# Reading a nanobody interface on a PqqD family protein

The target is a PqqD family protein from Xanthomonadaceae, and the surface the nanobody covers is made of strands lying beside helices. It offers exposed backbone for hydrogen bonding, along with a mixture of hydrophobic and charged side chains.

Target sequence: MTVTTQSVTLASKVVASDDVLMQAVGDEVVLLDLASERYFGLDPVGTRIWELLPEREDLAAIHLALCDEFAAEPSRIEQDLLSLVQTLSEAGLVKVA

Starting nanobody: QVQLVESGGGVVQPGRSLRLSCAASGFTGIFGNWGWYRQAPGKQRELVASIDDLGDRTNYADSVKGRFTISRDNSKNTMYLQMNSLKPEDTAVYYCARSTLLFPRGPEEYDYWGQGTQVTVSS

Every structure and binding outcome here is computed rather than measured. Residues are numbered sequentially along each chain, without an antibody numbering scheme. Each candidate edits the running best, initially the starting nanobody, in its binding loops: CDR1, CDR2 and CDR3.

## 1. Leu102→Phe

Q: In CDR3, Leu102 rests against target Tyr39 and Phe40 and shares a backbone hydrogen bond with Tyr39. Might Leu102→Phe be expected to bind more poorly?

A: Yes, poorer binding is expected. No reliable pose emerges, so crowding by the larger ring is only a guess.

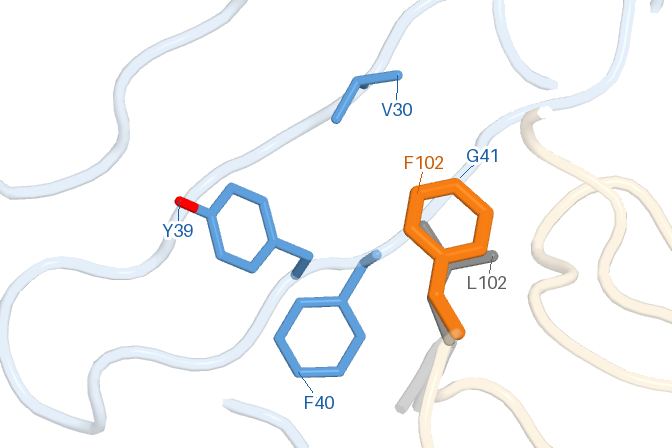
Leu102→Phe near target Tyr39 and Phe40, with the old side chain gray, the new one orange and target residues blue. The close-ups each come from a single predicted structure, whose polar contacts are dashed; the text goes by what most predictions agree on, which may be fewer bonds.

## 2. Leu102→Phe and Arg105→Ser

Q: Leu102 lies on target Tyr39 and Phe40, while CDR3's Arg105 sits near the like-charged target Arg38. How would you characterise Leu102→Phe with Arg105→Ser?

A: Unfavourable: predicted binding suffers, and the binder's placement is uncertain. Removing the possible repulsion does not rescue Phe102.

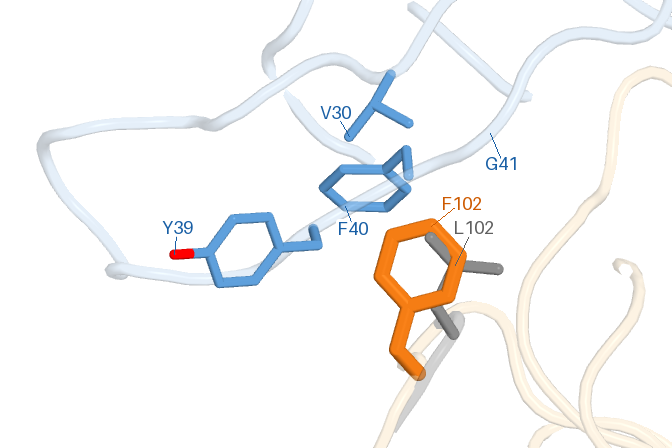
Leu102→Phe, laid onto the earlier pose, near target Tyr39 and Phe40.

## 3. Asp53→Glu

Q: Asp53, in CDR2, has no steady contact with the target. Is Asp53→Glu a gain, a loss or neutral?

A: A predicted gain, and Glu53 joins the running best. The longer side chain has no steady contact either, so the contacts leave this result unexplained.

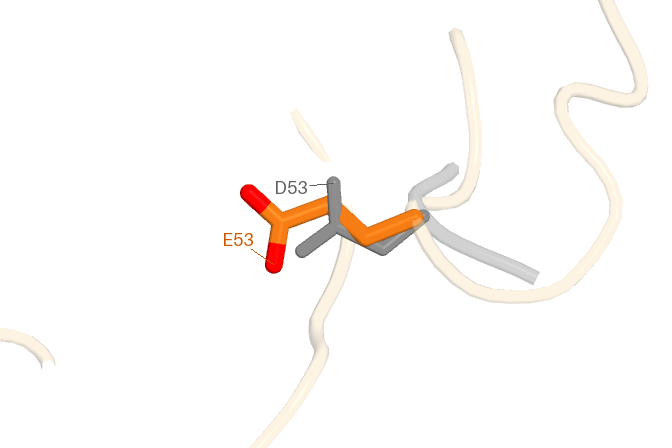
Asp53→Glu, with no target residue close enough to draw.

## 4. Leu102→Val and Glu109→Arg

Q: Leu102 covers target Tyr39, Phe40 and Gly41, and CDR3's Glu109 forms a salt bridge with target Arg38. What word describes the consequence of Leu102→Val with Glu109→Arg?

A: Decline, and a large one is predicted, with no dependable pose. Valine may fall short of the strand and arginine may repel Arg38, but their effects cannot be separated.

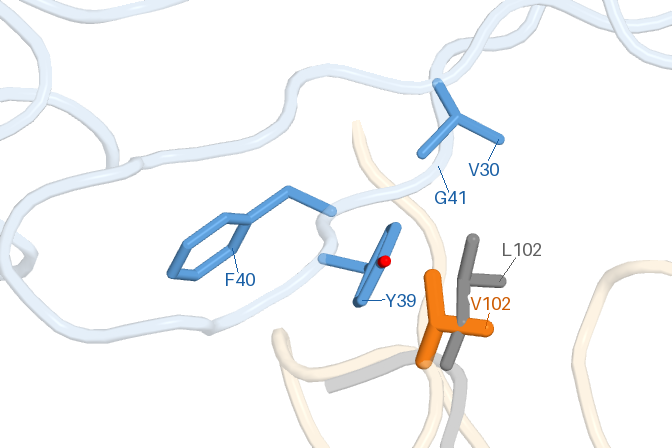
Leu102→Val beside target Val30, Tyr39, Phe40 and Gly41.

## 5. Leu101→Pro

Q: Leu101, in CDR3, leans on target Arg38 and Phe40. Does Leu101→Pro hurt or help?

A: It hurts predicted binding badly, leaving the pose unresolved. Proline offers less hydrophobic reach and may distort the backbone beside Leu102's hydrogen bond.

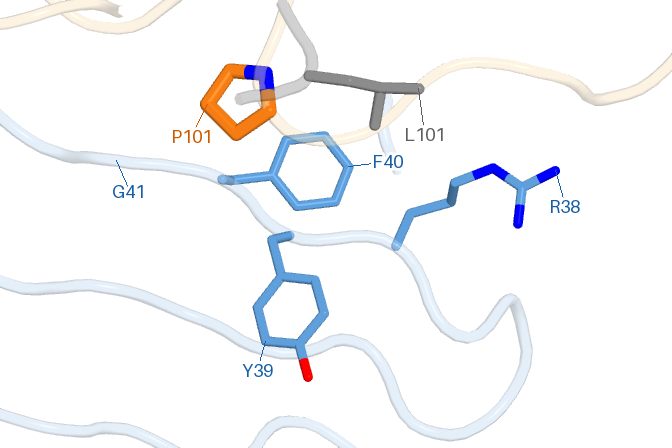
Leu101→Pro, laid onto the earlier pose, near target Arg38 and Phe40.

## 6. Leu54→Asn and Glu109→Trp

Q: CDR2's Leu54 grazes target Glu28 and Val30, while Glu109 pairs with target Arg38. Might Leu54→Asn with Glu109→Trp bind more poorly?

A: Yes, much poorer binding is expected, and no trustworthy arrangement appears. Tryptophan cannot form the salt bridge, though either edit could contribute.

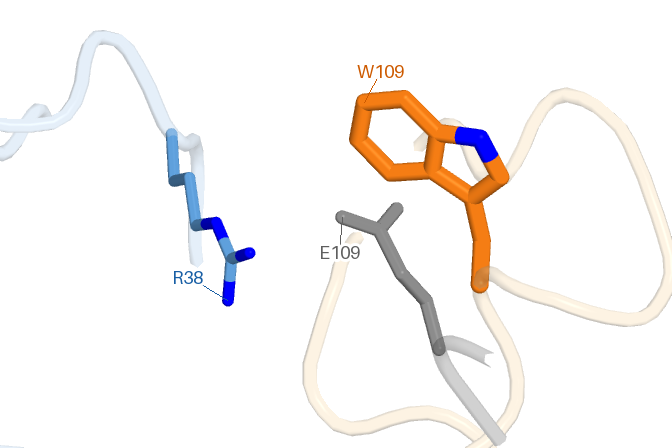
Glu109→Trp beside target Arg38.

## 7. Leu54→Asn

Q: Leu54 only brushes target Glu28 and Val30. How would you characterise Leu54→Asn alone?

A: Unfavourable: modelled binding suffers, and the pose is uncertain. A polar amide may suit Val30 poorly. The drop is smaller than in candidate 6, suggesting that Glu109→Trp adds harm there.

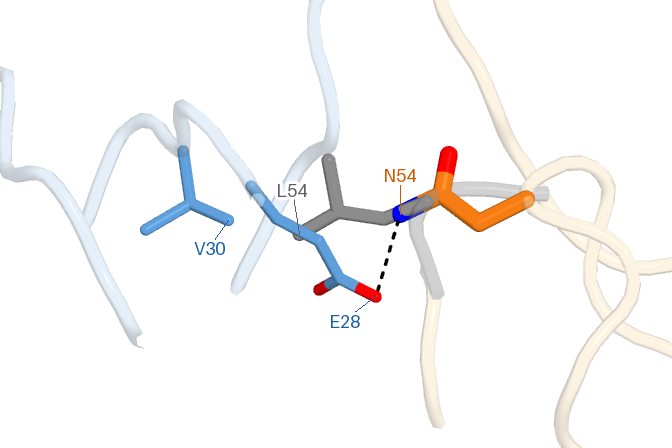
Leu54→Asn near target Glu28 and Val30.

## 8. Leu54→Ala

Q: Leu54→Ala shortens the side chain that skims target Glu28 and Val30 but keeps it nonpolar. Gain, loss or neutral?

A: A predicted loss. Ala54 makes no lasting contact, which suggests that even leucine's light touch is useful.

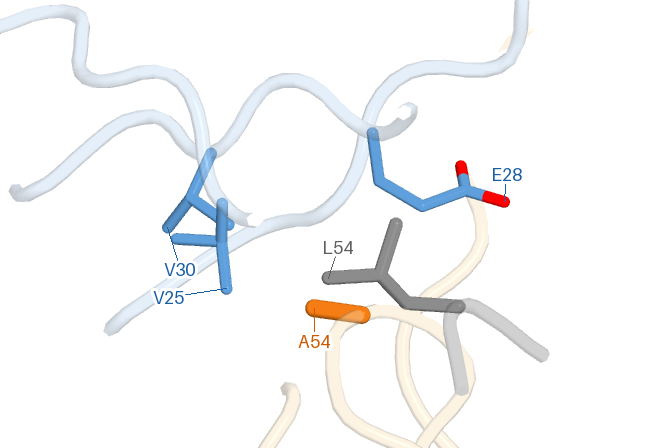
Leu54→Ala near target Val25, Glu28 and Val30.

## 9. Gly29→His

Q: Gly29, in CDR1, shares a backbone hydrogen bond with target Asp43. What word describes the consequence of Gly29→His?

A: Improvement is predicted, and His29 is carried forward. It keeps the backbone bond, adds hydrogen bonds to target Asp43 and Asp80, and nestles against both and Val45. Its polar ring probably suits a site that is both acidic and partly hydrophobic.

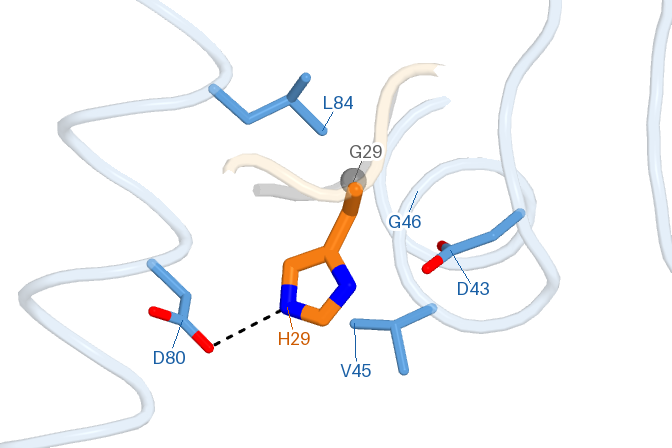
Gly29→His among target Asp43, Val45 and Asp80.

## 10. His29→Gly and Ser99→Ala

Q: His29 engages target Asp43, Val45 and Asp80, while CDR3's Ser99 has no steady target partner. Does His29→Gly with Ser99→Ala hurt or help?

A: It hurts computed binding. Gly29 keeps only the backbone bond, and Ala99 finds no partner. Binder Thr100 and Leu102 gain contact with target Phe40 and Gly41 respectively, apparently too little to replace histidine.

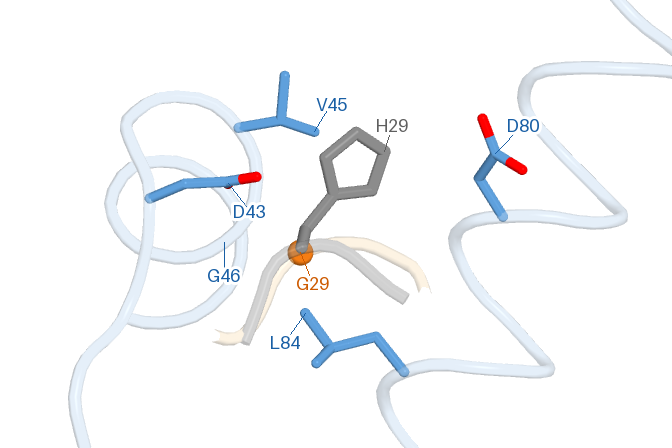
His29→Gly near target Asp43, Val45 and Asp80.

## 11. Phe31→Ile and Thr100→Leu

Q: CDR1's Phe31 touches target Glu28, Gly41, Leu42 and Asp43, with a backbone bond to Gly41. CDR3's Thr100 just reaches target Tyr39, Phe40 and Thr87. Is Phe31→Ile with Thr100→Leu a gain, a loss or neutral?

A: A predicted gain, and both edits enter the running best. Ile31 keeps all but the Glu28 contact, while Leu100 settles against Phe40 and Thr87. Binder Leu102 picks up target Val30 and Gly41, though binder Ile30 leaves Leu42. Fuller hydrophobic packing may explain the gain, but neither edit can be credited alone.

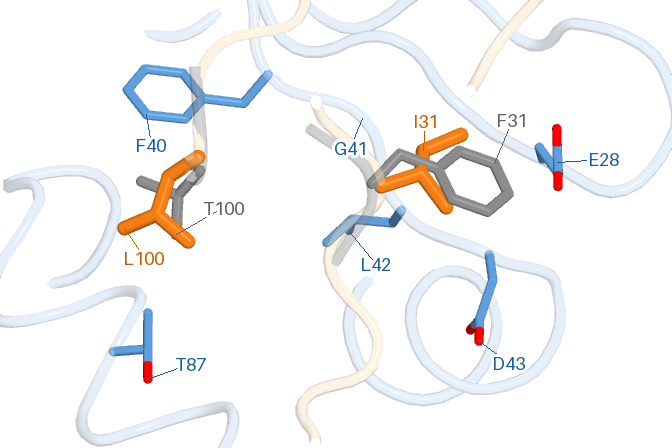
Phe31→Ile and Thr100→Leu near target Phe40, Gly41, Leu42 and Thr87.

## 12. Ile31→Lys

Q: Ile31 lies along target Gly41, Leu42 and Asp43, bonding to Gly41's backbone. Might Ile31→Lys bind more poorly?

A: No; predicted binding is similar, and Ile31 stays. Lysine preserves those contacts and adds a salt bridge to target Glu28. The cost of taking water away from the charges may cancel that benefit.

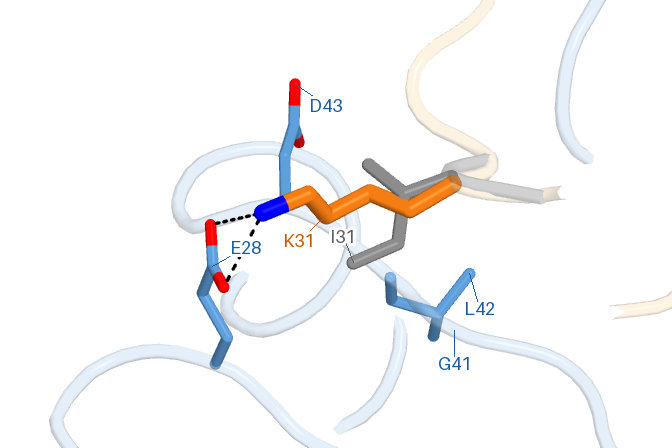
Ile31→Lys beside target Glu28, Gly41, Leu42 and Asp43.

## 13. Leu100→Glu and Leu101→Trp

Q: Leu100 contacts target Phe40 and Thr87, and Leu101 contacts target Arg38 and Phe40. What word describes the consequence of Leu100→Glu with Leu101→Trp?

A: Decline, predicted to be steep. Glu100 loses Thr87, although Trp101 adds target Tyr39 and Ala91, and binder Phe27 and Ile30 also gain contacts. A charge against Phe40, an oversized ring or both may outweigh the extra packing.

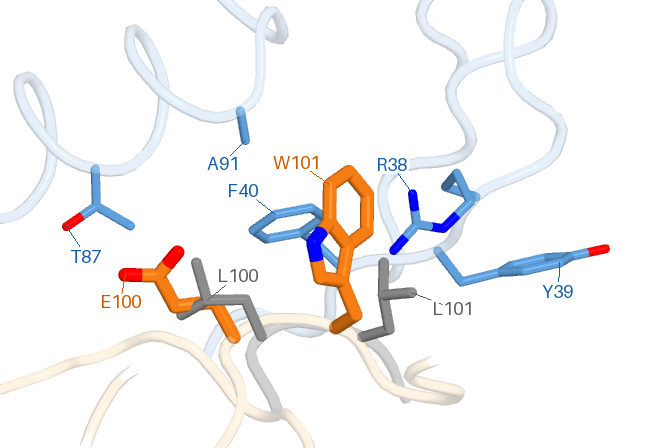
Leu100→Glu and Leu101→Trp near target Arg38, Phe40, Thr87 and Ala91.

## 14. Ile31→Pro

Q: Ile31 shares a backbone bond with target Gly41 and touches Gly41, Leu42 and Asp43. Does Ile31→Pro hurt or help?

A: It greatly hurts modelled binding. That packing survives, but the hydrogen bond disappears and binder Leu54 loses target Val30. Proline's rigid backbone, which lacks an amide hydrogen, is the likely cause.

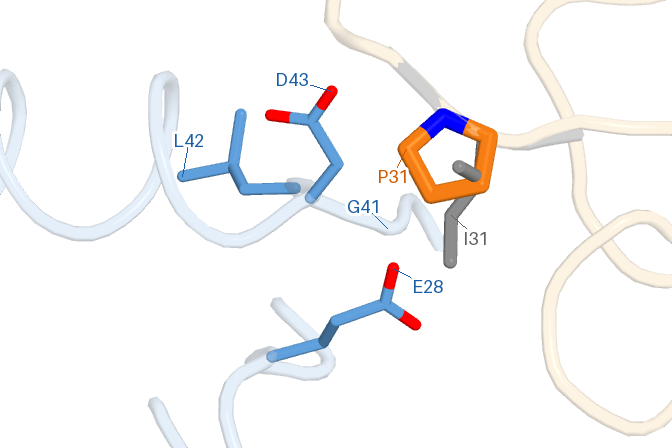
Ile31→Pro beside target Gly41, Leu42 and Asp43.

## 15. Ile31→Phe and Leu54→Phe

Q: Ile31 covers target Gly41 through Asp43, and Leu54 now rests on target Val25 and Val30. Might Ile31→Phe with Leu54→Phe bind more poorly?

A: Yes, weaker binding is expected. Both rings keep those contacts and reach target Glu28, while binder Leu102 loses Val30. Together they may crowd this corner of the interface.

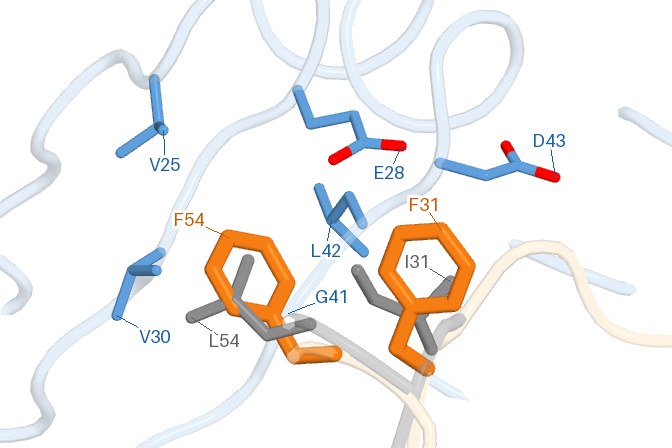
Ile31→Phe and Leu54→Phe near target Val25, Glu28, Val30 and Gly41.

## 16. His29→Gly and Ile31→Phe

Q: His29 bonds to target Asp43 and Asp80, and Ile31 to target Gly41. How would you characterise His29→Gly with Ile31→Phe?

A: Strongly unfavourable for predicted binding. Gly29 loses even its backbone bond and merely skims the target. Phe31 keeps its own bond and adds target Glu28, while binder Phe27 meets Asp80. Losing histidine's network probably matters, though phenylalanine may contribute.

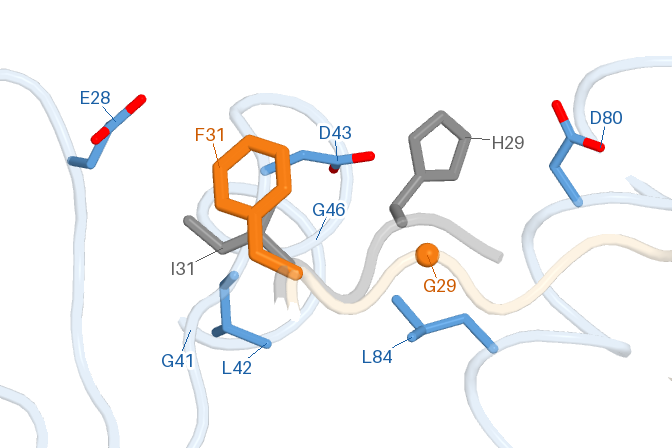
His29→Gly and Ile31→Phe near target Glu28, Gly41, Asp43 and Asp80.

## 17. His29→Gly and Phe103→Asn

Q: His29 links target Asp43 and Asp80, while CDR3's Phe103 lies against target Tyr39. Is His29→Gly with Phe103→Asn a gain, a loss or neutral?

A: A large predicted loss. Gly29 retains only its backbone bond. Asn103 still touches Tyr39 and hydrogen-bonds to its backbone, which apparently cannot make up for removing both rings.

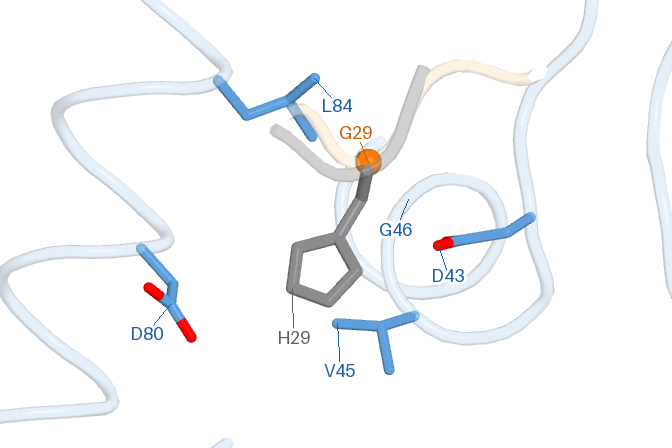
His29→Gly beside target Asp43, Val45 and Asp80.

## 18. Leu54→Arg

Q: Leu54 sits against target Val25 and Val30. What word describes the consequence of Leu54→Arg?

A: Decline, according to the prediction. Arginine trades both valine contacts for a salt bridge with target Glu28. Hydrophobic packing seems worth more here than charge pairing.

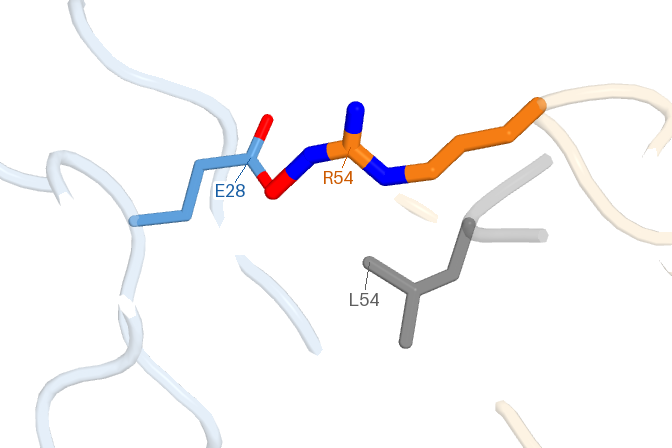
Leu54→Arg near target Glu28, with the old binder laid onto the new pose.

## 19. His29→Val

Q: His29 touches target Val45 and hydrogen-bonds to target Asp43 and Asp80. Does His29→Val hurt or help?

A: It hurts predicted binding. Valine keeps the backbone bond and contacts target Asp43, Val45, Gly46 and Leu84, while binder Leu100 loses target Thr87. Nonpolar packing probably cannot replace histidine's hydrogen bonds.

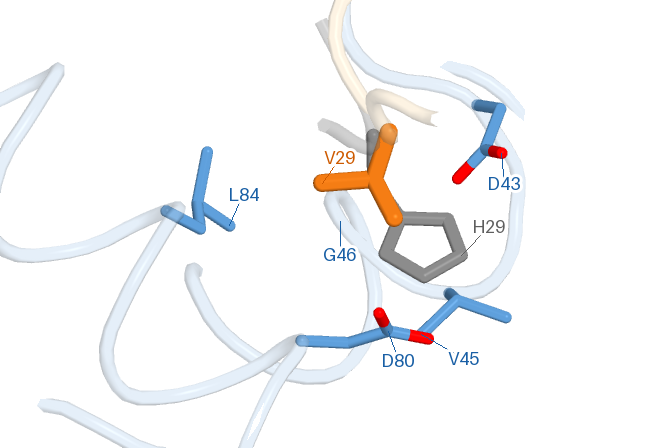
His29→Val among target Asp43, Val45, Gly46, Asp80 and Leu84.

## The resulting design

The overall best is candidate 11, which carries Gly29→His, Phe31→Ile, Asp53→Glu and Thr100→Leu. It is predicted to bind far better than the starting nanobody, with a confidently modelled interface.

Final sequence: QVQLVESGGGVVQPGRSLRLSCAASGFTHIIGNWGWYRQAPGKQRELVASIDELGDRTNYADSVKGRFTISRDNSKNTMYLQMNSLKPEDTAVYYCARSLLLFPRGPEEYDYWGQGTQVTVSS

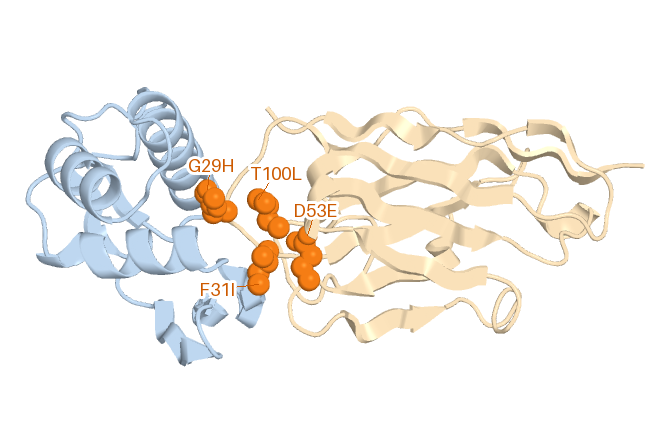
The final complex, with the target pale blue, the binder pale orange and side chains that differ from the start as orange spheres.

## What this target wants from a binder

The predictions favour a binder whose positions 29, 31 and 102 make backbone hydrogen bonds with target Asp43, Gly41 and Tyr39 respectively. At 29 they prefer histidine, which also bonds to both target aspartates, over glycine or valine. Position 31 accepts isoleucine or lysine. Glutamate is preferred to aspartate at 53, for reasons the contacts do not reveal.

Around these bonds, the predictions favour medium-sized hydrophobic side chains: leucine at 54 against target Val25 and Val30, and leucines at 100, 101 and 102 around target Phe40. The best design also keeps Phe103 on target Tyr39 and Glu109 paired with target Arg38, although the evidence for 100, 103 and 109 comes only from combined edits. Binder Ile30, never edited, covers target Leu84 and Thr87.

The predictions argue against proline at 31 or 101, phenylalanine at 102, and small or polar residues at 54. They also caution against adding bulky rings or salt bridges simply to gain contacts, especially at the expense of existing packing.